# Reshaping a nanobody against pectinesterase inhibitor 1

A leucine on a loop stood out in an otherwise largely helical site on pectinesterase inhibitor 1 from Arabidopsis thaliana. This site was the target of a nanobody whose mutants were each compared with the baseline, the best design up to that point. All structures and binding effects described here were computed, and none were measured.

Target sequence: ITSSEMSTICDKTLNPSFCLKFLNTKFASPNLQALAKTTLDSTQARATQTLKKLQSIIDGGVDPRSKLAYRSCVDEYESAIGNLEEAFEHLASGDGMGMNMKVSAALDGADTCLDDVKRLRSVDSSVVNNSKTIKNLCGIALVISNMLPRN

Starting nanobody, numbered sequentially rather than by an antibody scheme: QLQLVETGGGLVKPGGSLRLSCVVSGFTIRDHRMAWVRQAPGKELEWVSSIYLIQGFPYYEDSVKGRFTISTDNAKNTLYLQMSSLKPEDTAVYYCARSRRPGSVRGLSHWGQGTQVTVSS

This is the structural model for those sequences.
Amino acid sequence: ITSSEMSTICDKTLNPSFCLKFLNTKFASPNLQALAKTTLDSTQARATQTLKKLQSIIDGGVDPRSKLAYRSCVDEYESAIGNLEEAFEHLASGDGMGMNMKVSAALDGADTCLDDVKRLRSVDSSVVNNSKTIKNLCGIALVISNMLPRN
Amino acid sequence: QLQLVETGGGLVKPGGSLRLSCVVSGFTIRDHRMAWVRQAPGKELEWVSSIYLIQGFPYYEDSVKGRFTISTDNAKNTLYLQMSSLKPEDTAVYYCARSRRPGSVRGLSHWGQGTQVTVSS
Repeated sequence: ITSSEMSTICDKTLNPSFCLKFLNTKFASPNLQALAKTTLDSTQARATQTLKKLQSIIDGGVDPRSKLAYRSCVDEYESAIGNLEEAFEHLASGDGMGMNMKVSAALDGADTCLDDVKRLRSVDSSVVNNSKTIKNLCGIALVISNMLPRN
Repeated sequence: QLQLVETGGGLVKPGGSLRLSCVVSGFTIRDHRMAWVRQAPGKELEWVSSIYLIQGFPYYEDSVKGRFTISTDNAKNTLYLQMSSLKPEDTAVYYCARSRRPGSVRGLSHWGQGTQVTVSS
């Protein structure tokens, strides 16, 4: 993947600077499919980490309003992880449209969690930061999915 | 302060066309999934169409596919629904909404006051 190809991808995302940092720091991927796989792997790892953090917060005790919001995030991240697993399967079978749909669903889950915790007076910063990172990673995966061959 | 304002509704004969507009303030529509939903007299709220620009394509409820087109003008922060080949069953109050999920009214976080569309001879 060339510097020009990275710029093409990142200019289409809502956070080009995050995208460039992500693509430049870890990946000399040989093609778009390999880049998509690495991006999905990073997203799934971060989503799993976030789910564990949410469970830890709930188990550690929080007020009832915060508990409702964090429980909503748990539900969203459990669903998002499943969608990312299906996105990976779609990518492996050459189904860019299927990958796009599943990644979009995972992004929606992270966005929903952010909206729910925004209303709290005090919120765990790692949940917020991880959710933003997951949205950005999903955005990169969505752009790549639209660039994959249609066969 | 978030505000969504729908306009463009009215009375139209079957087979006619209307273009609904939704001017949004307080957030940037490019950054979110936006939707049109509707409620016909005596019926539940129904999802019609959604668009999330980073995803790269819009979604439509089956009965409006090929007849309705959702679009945005990001410079004006405005969402549109171009409706054509209108049928009496399209009669409803149409709402512009920010959505968390495609194809569902359960994910709506914000919506406007609606605009009436009436399809009648």

In the starting model, that leucine, the target's Leu14, lay against the binder's CDR1 loop. CDR2 covered a largely nonpolar surface that included the target's Met97, Leu107 and Gly139. Arginines from CDR1 and CDR3 paired with the target's acidic Glu76, Asp108, Asp115 and Asp116.

## CDR2 and its neighbours on the helical face

The first mutant combined His32Tyr in CDR1, Tyr52Arg in CDR2 and Arg101Gly in CDR3, and was a predicted regression from the baseline. His32 had grazed the target's Asp111, Tyr52 had rested on Leu107, and Arg101 had formed a salt bridge with Glu76. Glycine could not supply that charge, but the mutant could not be placed reliably on the target, so the cause remained uncertain.

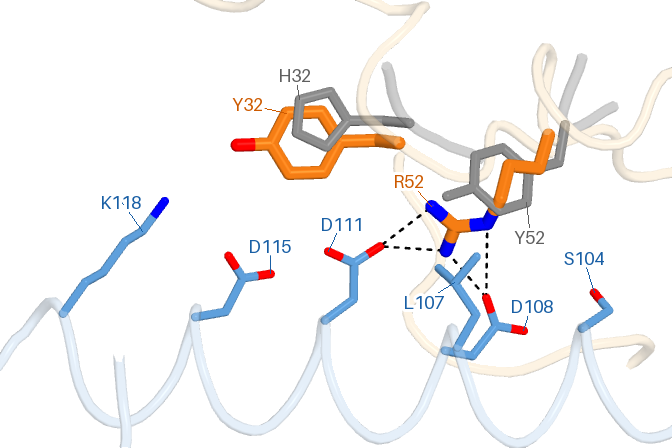
Tyr52Arg and His32Tyr, with old side chains in gray, new ones in orange, and target residues including Leu107, Asp108 and Asp111 in blue. Each close-up shows one of several predicted models, with close polar atoms joined by dashes; the text goes by what most predictions agree on, which may be fewer bonds.

When the binder took on Tyr59Asp in CDR2, the predicted result was a slight improvement in binding. The tyrosine had only brushed the target's Met101, and the aspartate made no lasting contact, so the contacts offered little explanation. The mutation was carried forward.

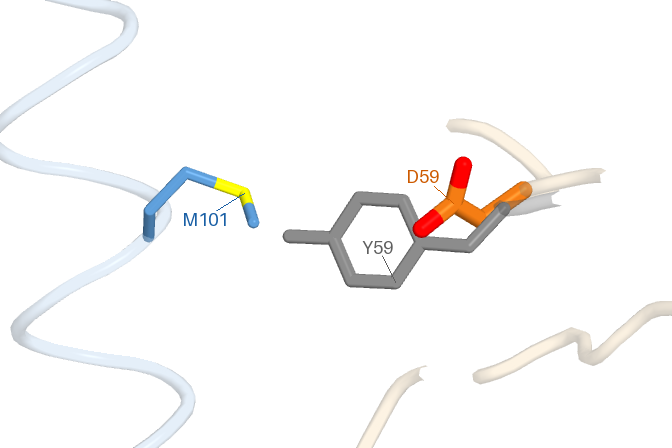
Tyr59Asp beside the target's Met101.

Following Asp31Leu in CDR1, Tyr52Leu in CDR2 and Gly103Ser in CDR3, the complex showed greatly improved predicted binding. Leu31 settled against the target's Leu14, which aspartate had only skimmed, and its backbone hydrogen-bonded to Lys135. Leu52 kept the tyrosine's contact with Leu107, while position 103 made no stable contact before or after.

Nearby, the binder's Arg30 gained a hydrogen bond to the Leu14 backbone, His32 bonded to Asp111 and Ile54 reached Val143, although Arg33 lost its bond to Ser104. A smaller residue at 52 may have let the loops seat better, but this mutant could not apportion credit. All three mutations entered the baseline.

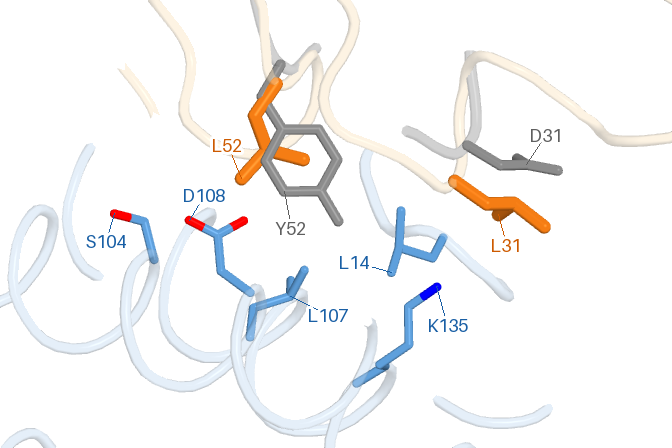
Tyr52Leu and Asp31Leu with the target's Leu14, Ser104, Leu107, Asp108 and Lys135.

Once His32Tyr, Leu52Trp and Ile54Asp were made, the modelled interaction was severely undermined. No trustworthy pose emerged, leaving only the old contacts as clues. His32 had bonded to the target's Asp111, Leu52 had touched Leu107, and Ile54 had nestled among Thr13, Leu14, Gly139, Leu142 and Val143. Burying a carboxylate in that mostly nonpolar patch would probably be costly, and the larger rings may have added crowding.

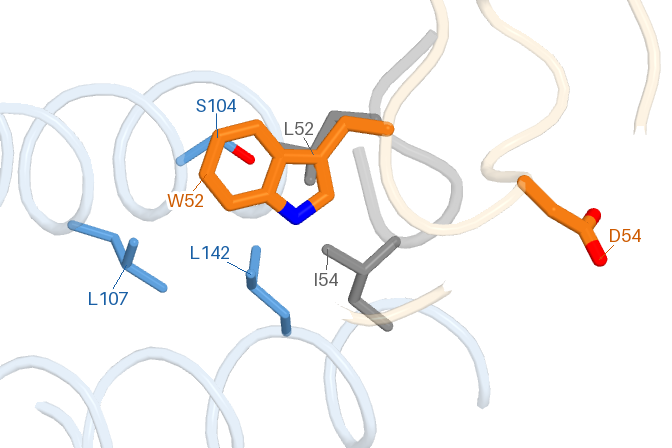
Ile54Asp and Leu52Trp near the target's Ser104, Leu107 and Leu142, with the old binder laid onto the new pose.

Versus the baseline, the mutant carrying Arg30Phe, Gln55Ser and Phe57Ile was predicted to bind far worse. Phe30 lay along the target's Lys12, Thr13 and Leu14 but lacked arginine's hydrogen bond to the backbone. In CDR2, Ser55 kept the bonds to the target's Asn100 and Asn146 and touched Leu142, yet lost glutamine's bond to Ser104, while Ile57 no longer reached Met101. CDR1 also lost its bonds to Lys135 and Asp111. The new packing apparently did not repay these losses.

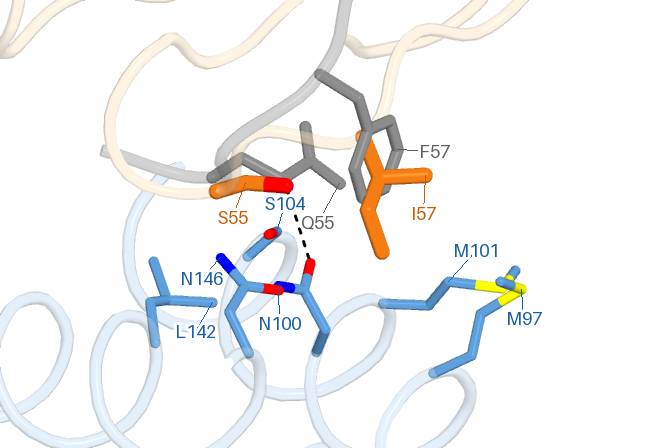
Gln55Ser and Phe57Ile among target residues including Met97, Asn100, Met101 and Ser104.

The combination of His32Tyr, Leu52Arg and Ser103Arg was a large predicted regression from the baseline. Arg52 still touched the target's Leu107 and added hydrogen bonds to Ser104 and a salt bridge with Asp108, while Arg103, like serine, found no steady partner. Tyr32, however, met Asp111 without histidine's hydrogen bond, and CDR1 lost its bonds to Leu14 and Lys135. A new salt bridge must repay the cost of stripping water from its charges, and this one may have done too little to offset the disturbed loop.

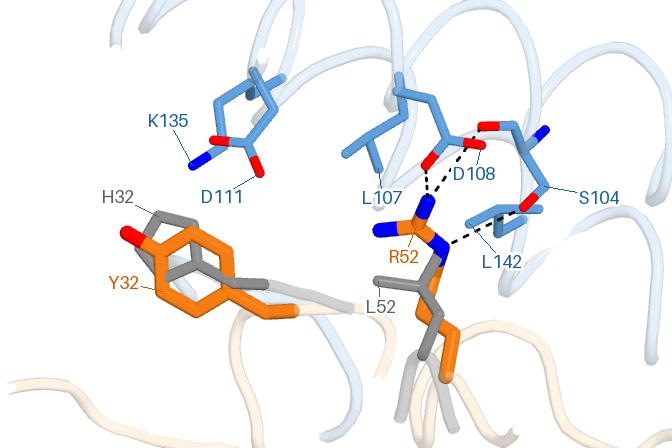
Leu52Arg and His32Tyr facing target residues including Ser104, Leu107, Asp108 and Asp111.

When the binder took on the reversion Asp59Tyr, predicted binding was essentially unchanged. The restored ring leaned on the target's Met101, where aspartate had made no stable contact, while the binder's Leu52 slipped off Leu107. Position 59 therefore seemed to matter little, and Asp59 stayed.

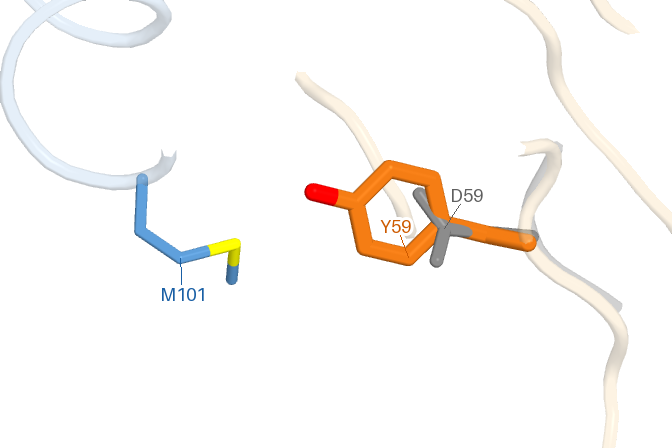
Asp59Tyr next to the target's Met101.

## The Leu14 loop and the acidic helix

Following Arg30Tyr, Ile54Met and Arg100Leu, the complex showed heavily impaired predicted binding. Tyr30 stayed against the target's Leu14 but lost the bond to its backbone. Met54 retained Thr13, Leu14 and Gly139 while giving up Leu142 and Val143. In CDR3, Leu100 lay against the target's Asp111, Thr112 and Asp115, without arginine's salt bridges to Asp115 and Asp116. A hydrocarbon is a poor partner for carboxylates, though any of the mutations could have contributed.

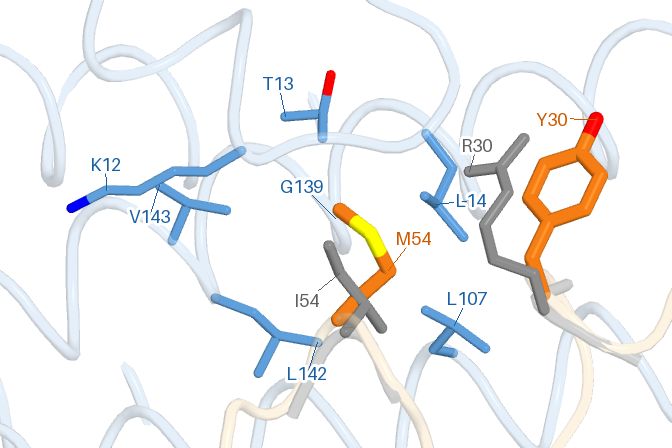
Ile54Met and Arg30Tyr with target residues including Thr13, Leu14, Gly139, Leu142 and Val143.

Once Arg30Ile, Gln55Tyr and Pro102His were made, the computed interaction was greatly weakened. Arg30 had bonded to the target's Leu14 backbone, Gln55 had bonded to Asn100, Ser104 and Asn146, and Pro102 in CDR3 had just reached Asp108. A bulky ring might not fit glutamine's polar niche, but the new pose was too uncertain to show what happened.

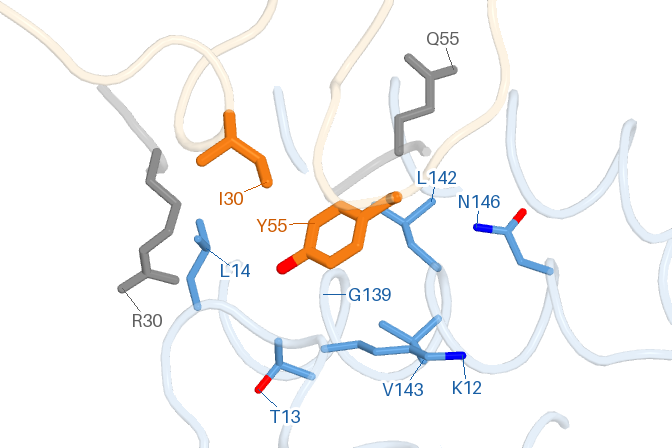
Gln55Tyr and Arg30Ile with target residues including Thr13, Leu14, Leu142 and Asn146.

Versus the baseline, His32Trp alone was predicted to bind far worse. Tryptophan pressed against the target's Asp111 and Asp115 but lost the hydrogen bond to Asp111. The binder's Arg30 also lost its bond to the Leu14 backbone, and Leu52 and Ile54 let go of Leu107 and Leu142, respectively. This suggested that position 32 needed a compact hydrogen-bonding group, with extra bulk unsettling its neighbours.

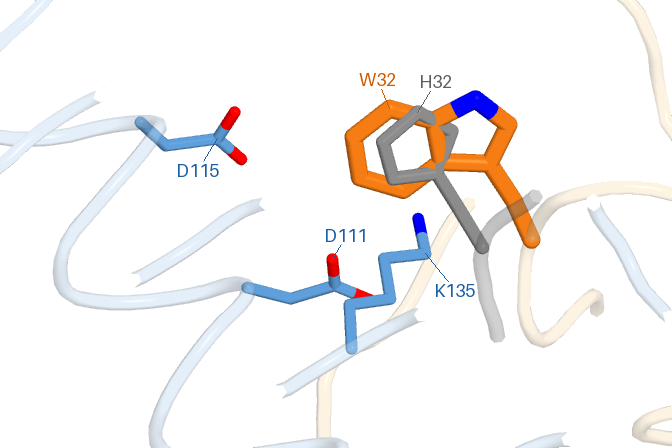
His32Trp with the target's Asp111, Asp115 and Lys135.

The reversion Leu31Asp was a predicted improvement on the baseline. Aspartate kept the backbone hydrogen bond to the target's Lys135 but gave up packing against Leu14, and the binder's Ile54 lost Val143. These contacts did not explain the gain, although a carboxylate may have been better solvated or attracted to the lysine. Asp31 was carried forward, and its success implied that the earlier large gain had come from Tyr52Leu, Gly103Ser or both.

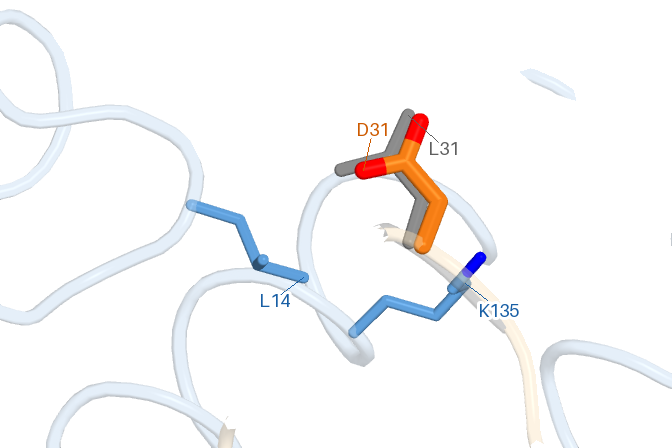
Leu31Asp near the target's Leu14 and Lys135.

When the binder took on Arg30Ile alone, the predicted result was weaker binding. In the new baseline, Arg30 had hydrogen-bonded to the backbone of the target's Thr13 and lain against Leu14. Isoleucine scarcely reached Leu14 and made no such bond. Like phenylalanine and tyrosine before it, it failed to reproduce arginine's hold on the backbone, probably because that took a long, flexible donor.

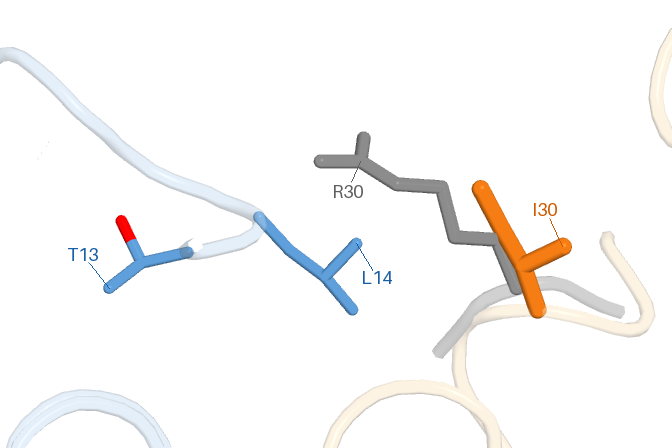
Arg30Ile beside the target's Thr13 and Leu14.

Following Arg98Lys in CDR3, the complex showed impaired predicted binding. Arginine had bridged the target's Asp111 and Asp115, whereas lysine held only Asp115 and remained near the like charge of Lys118. The binder's Arg100 also lost its bridge to Asp115, and Asp31 its bond to Lys135. Charge alone seemed insufficient, since arginine's broad guanidinium group can span partners that lysine's amine may not.

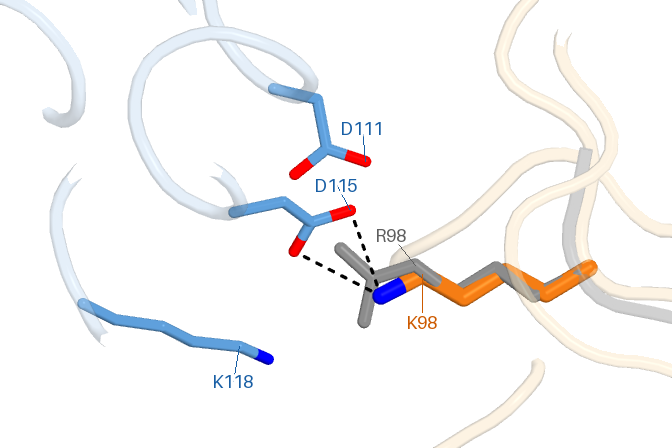
Arg98Lys with the target's Asp111, Asp115 and Lys118.

## The nonpolar patches under CDR2

Once Asp31Gly, His32Tyr and Ile54Phe were made, the modelled interaction was sharply undermined. Gly31 and Tyr32 lost the hydrogen bonds to the target's Lys135 and Asp111, keeping only glancing contacts. Phe54 added Leu14 and Val143 to isoleucine's contacts, but the neighbouring Gln55 lost its side-chain bonds to Asn100 and Ser104. Wider nonpolar contact may have come at the expense of polar geometry.

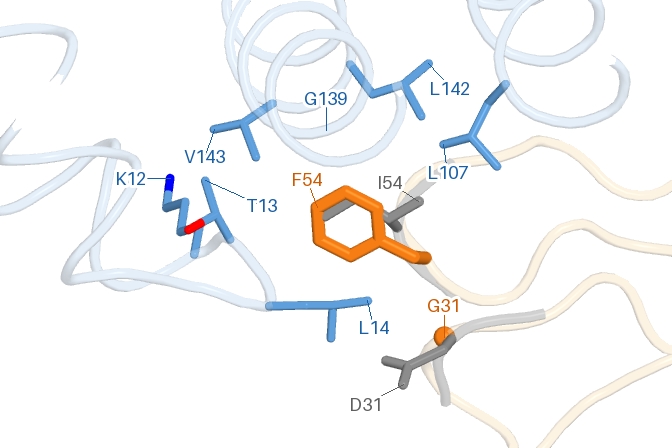
Ile54Phe and Asp31Gly with target residues including Thr13, Leu14, Gly139, Leu142 and Val143.

Versus the baseline, Ile54Phe by itself was predicted to bind far worse. Isoleucine had fitted against the target's Thr13, Gly139 and Leu142, whereas the ring lay along Lys12, Thr13 and Leu14. The binder's Gln55 lost its bond to Ser104, and Arg98 its bridge to Asp111. A glycine leaves only a shallow hollow on a helix, and the one at Gly139 probably could not take a ring without shifting the binder.

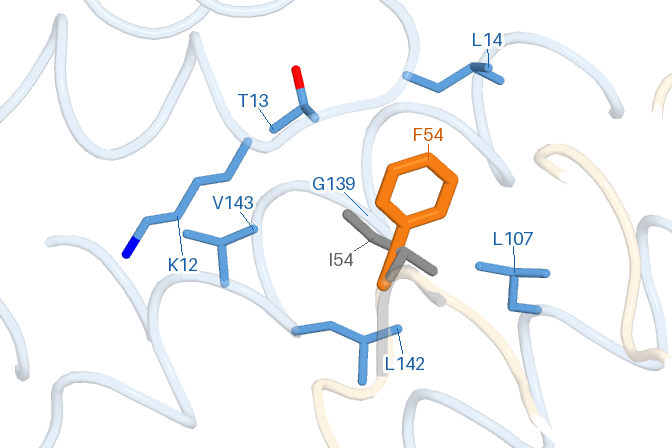
Ile54Phe with target residues including Lys12, Thr13, Leu14, Gly139 and Leu142.

Phe57Trp was a predicted regression from the baseline. Tryptophan preserved phenylalanine's contacts with the target's Met97, Asn100 and Met101 and added a hydrogen bond to Asn146, while the binder's Leu52 and Ile54 gained packing. The contacts did not account for the decline, a reminder that a busier interface need not be a more favorable one. Phe57 was retained.

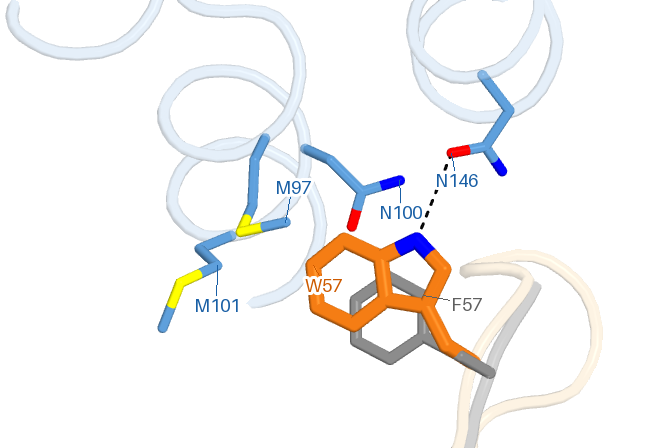
Phe57Trp with the target's Met97, Asn100, Met101 and Asn146.

## The interface as a whole

The best design carried Tyr52Leu, Tyr59Asp and Gly103Ser, with Asp31 restored. It was predicted to bind far better than the starting nanobody, and its interface was modelled with confidence.

Final sequence: QLQLVETGGGLVKPGGSLRLSCVVSGFTIRDHRMAWVRQAPGKELEWVSSILLIQGFPDYEDSVKGRFTISTDNAKNTLYLQMSSLKPEDTAVYYCARSRRPSSVRGLSHWGQGTQVTVSS

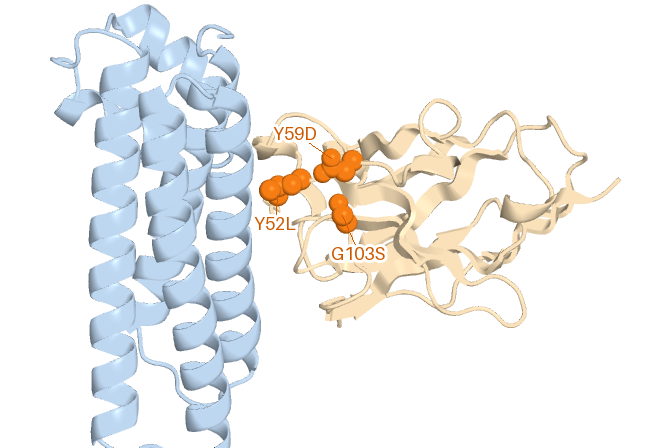
The whole final complex, with the target in pale blue, the binder in pale orange and the side chains that differ from the start as orange spheres.

The predictions favored a binder that met the target's acidic residues with arginines at 33, 98, 100 and 101, although only Arg98 was tested alone. In CDR1 they favored Arg30 reaching the backbone of the Leu14 loop, aspartate over leucine at 31, and His32 bonding to Asp111. In CDR2 the preferred set was leucine at 52 against Leu107, isoleucine at 54 over Gly139, glutamine at 55 bonding to Asn100 and Ser104, and phenylalanine at 57 by the methionines. Leu52 was never separated from Ser103 as the source of the gain, and position 59 tolerated either residue tried.

The changes to avoid, by these predictions, were larger aromatics at binder positions 32, 54 and 57, and replacements that removed arginine's reach at 30 or 98. Moderately sized nonpolar side chains, with the surrounding hydrogen bonds and salt bridges left intact, appeared to suit this target best.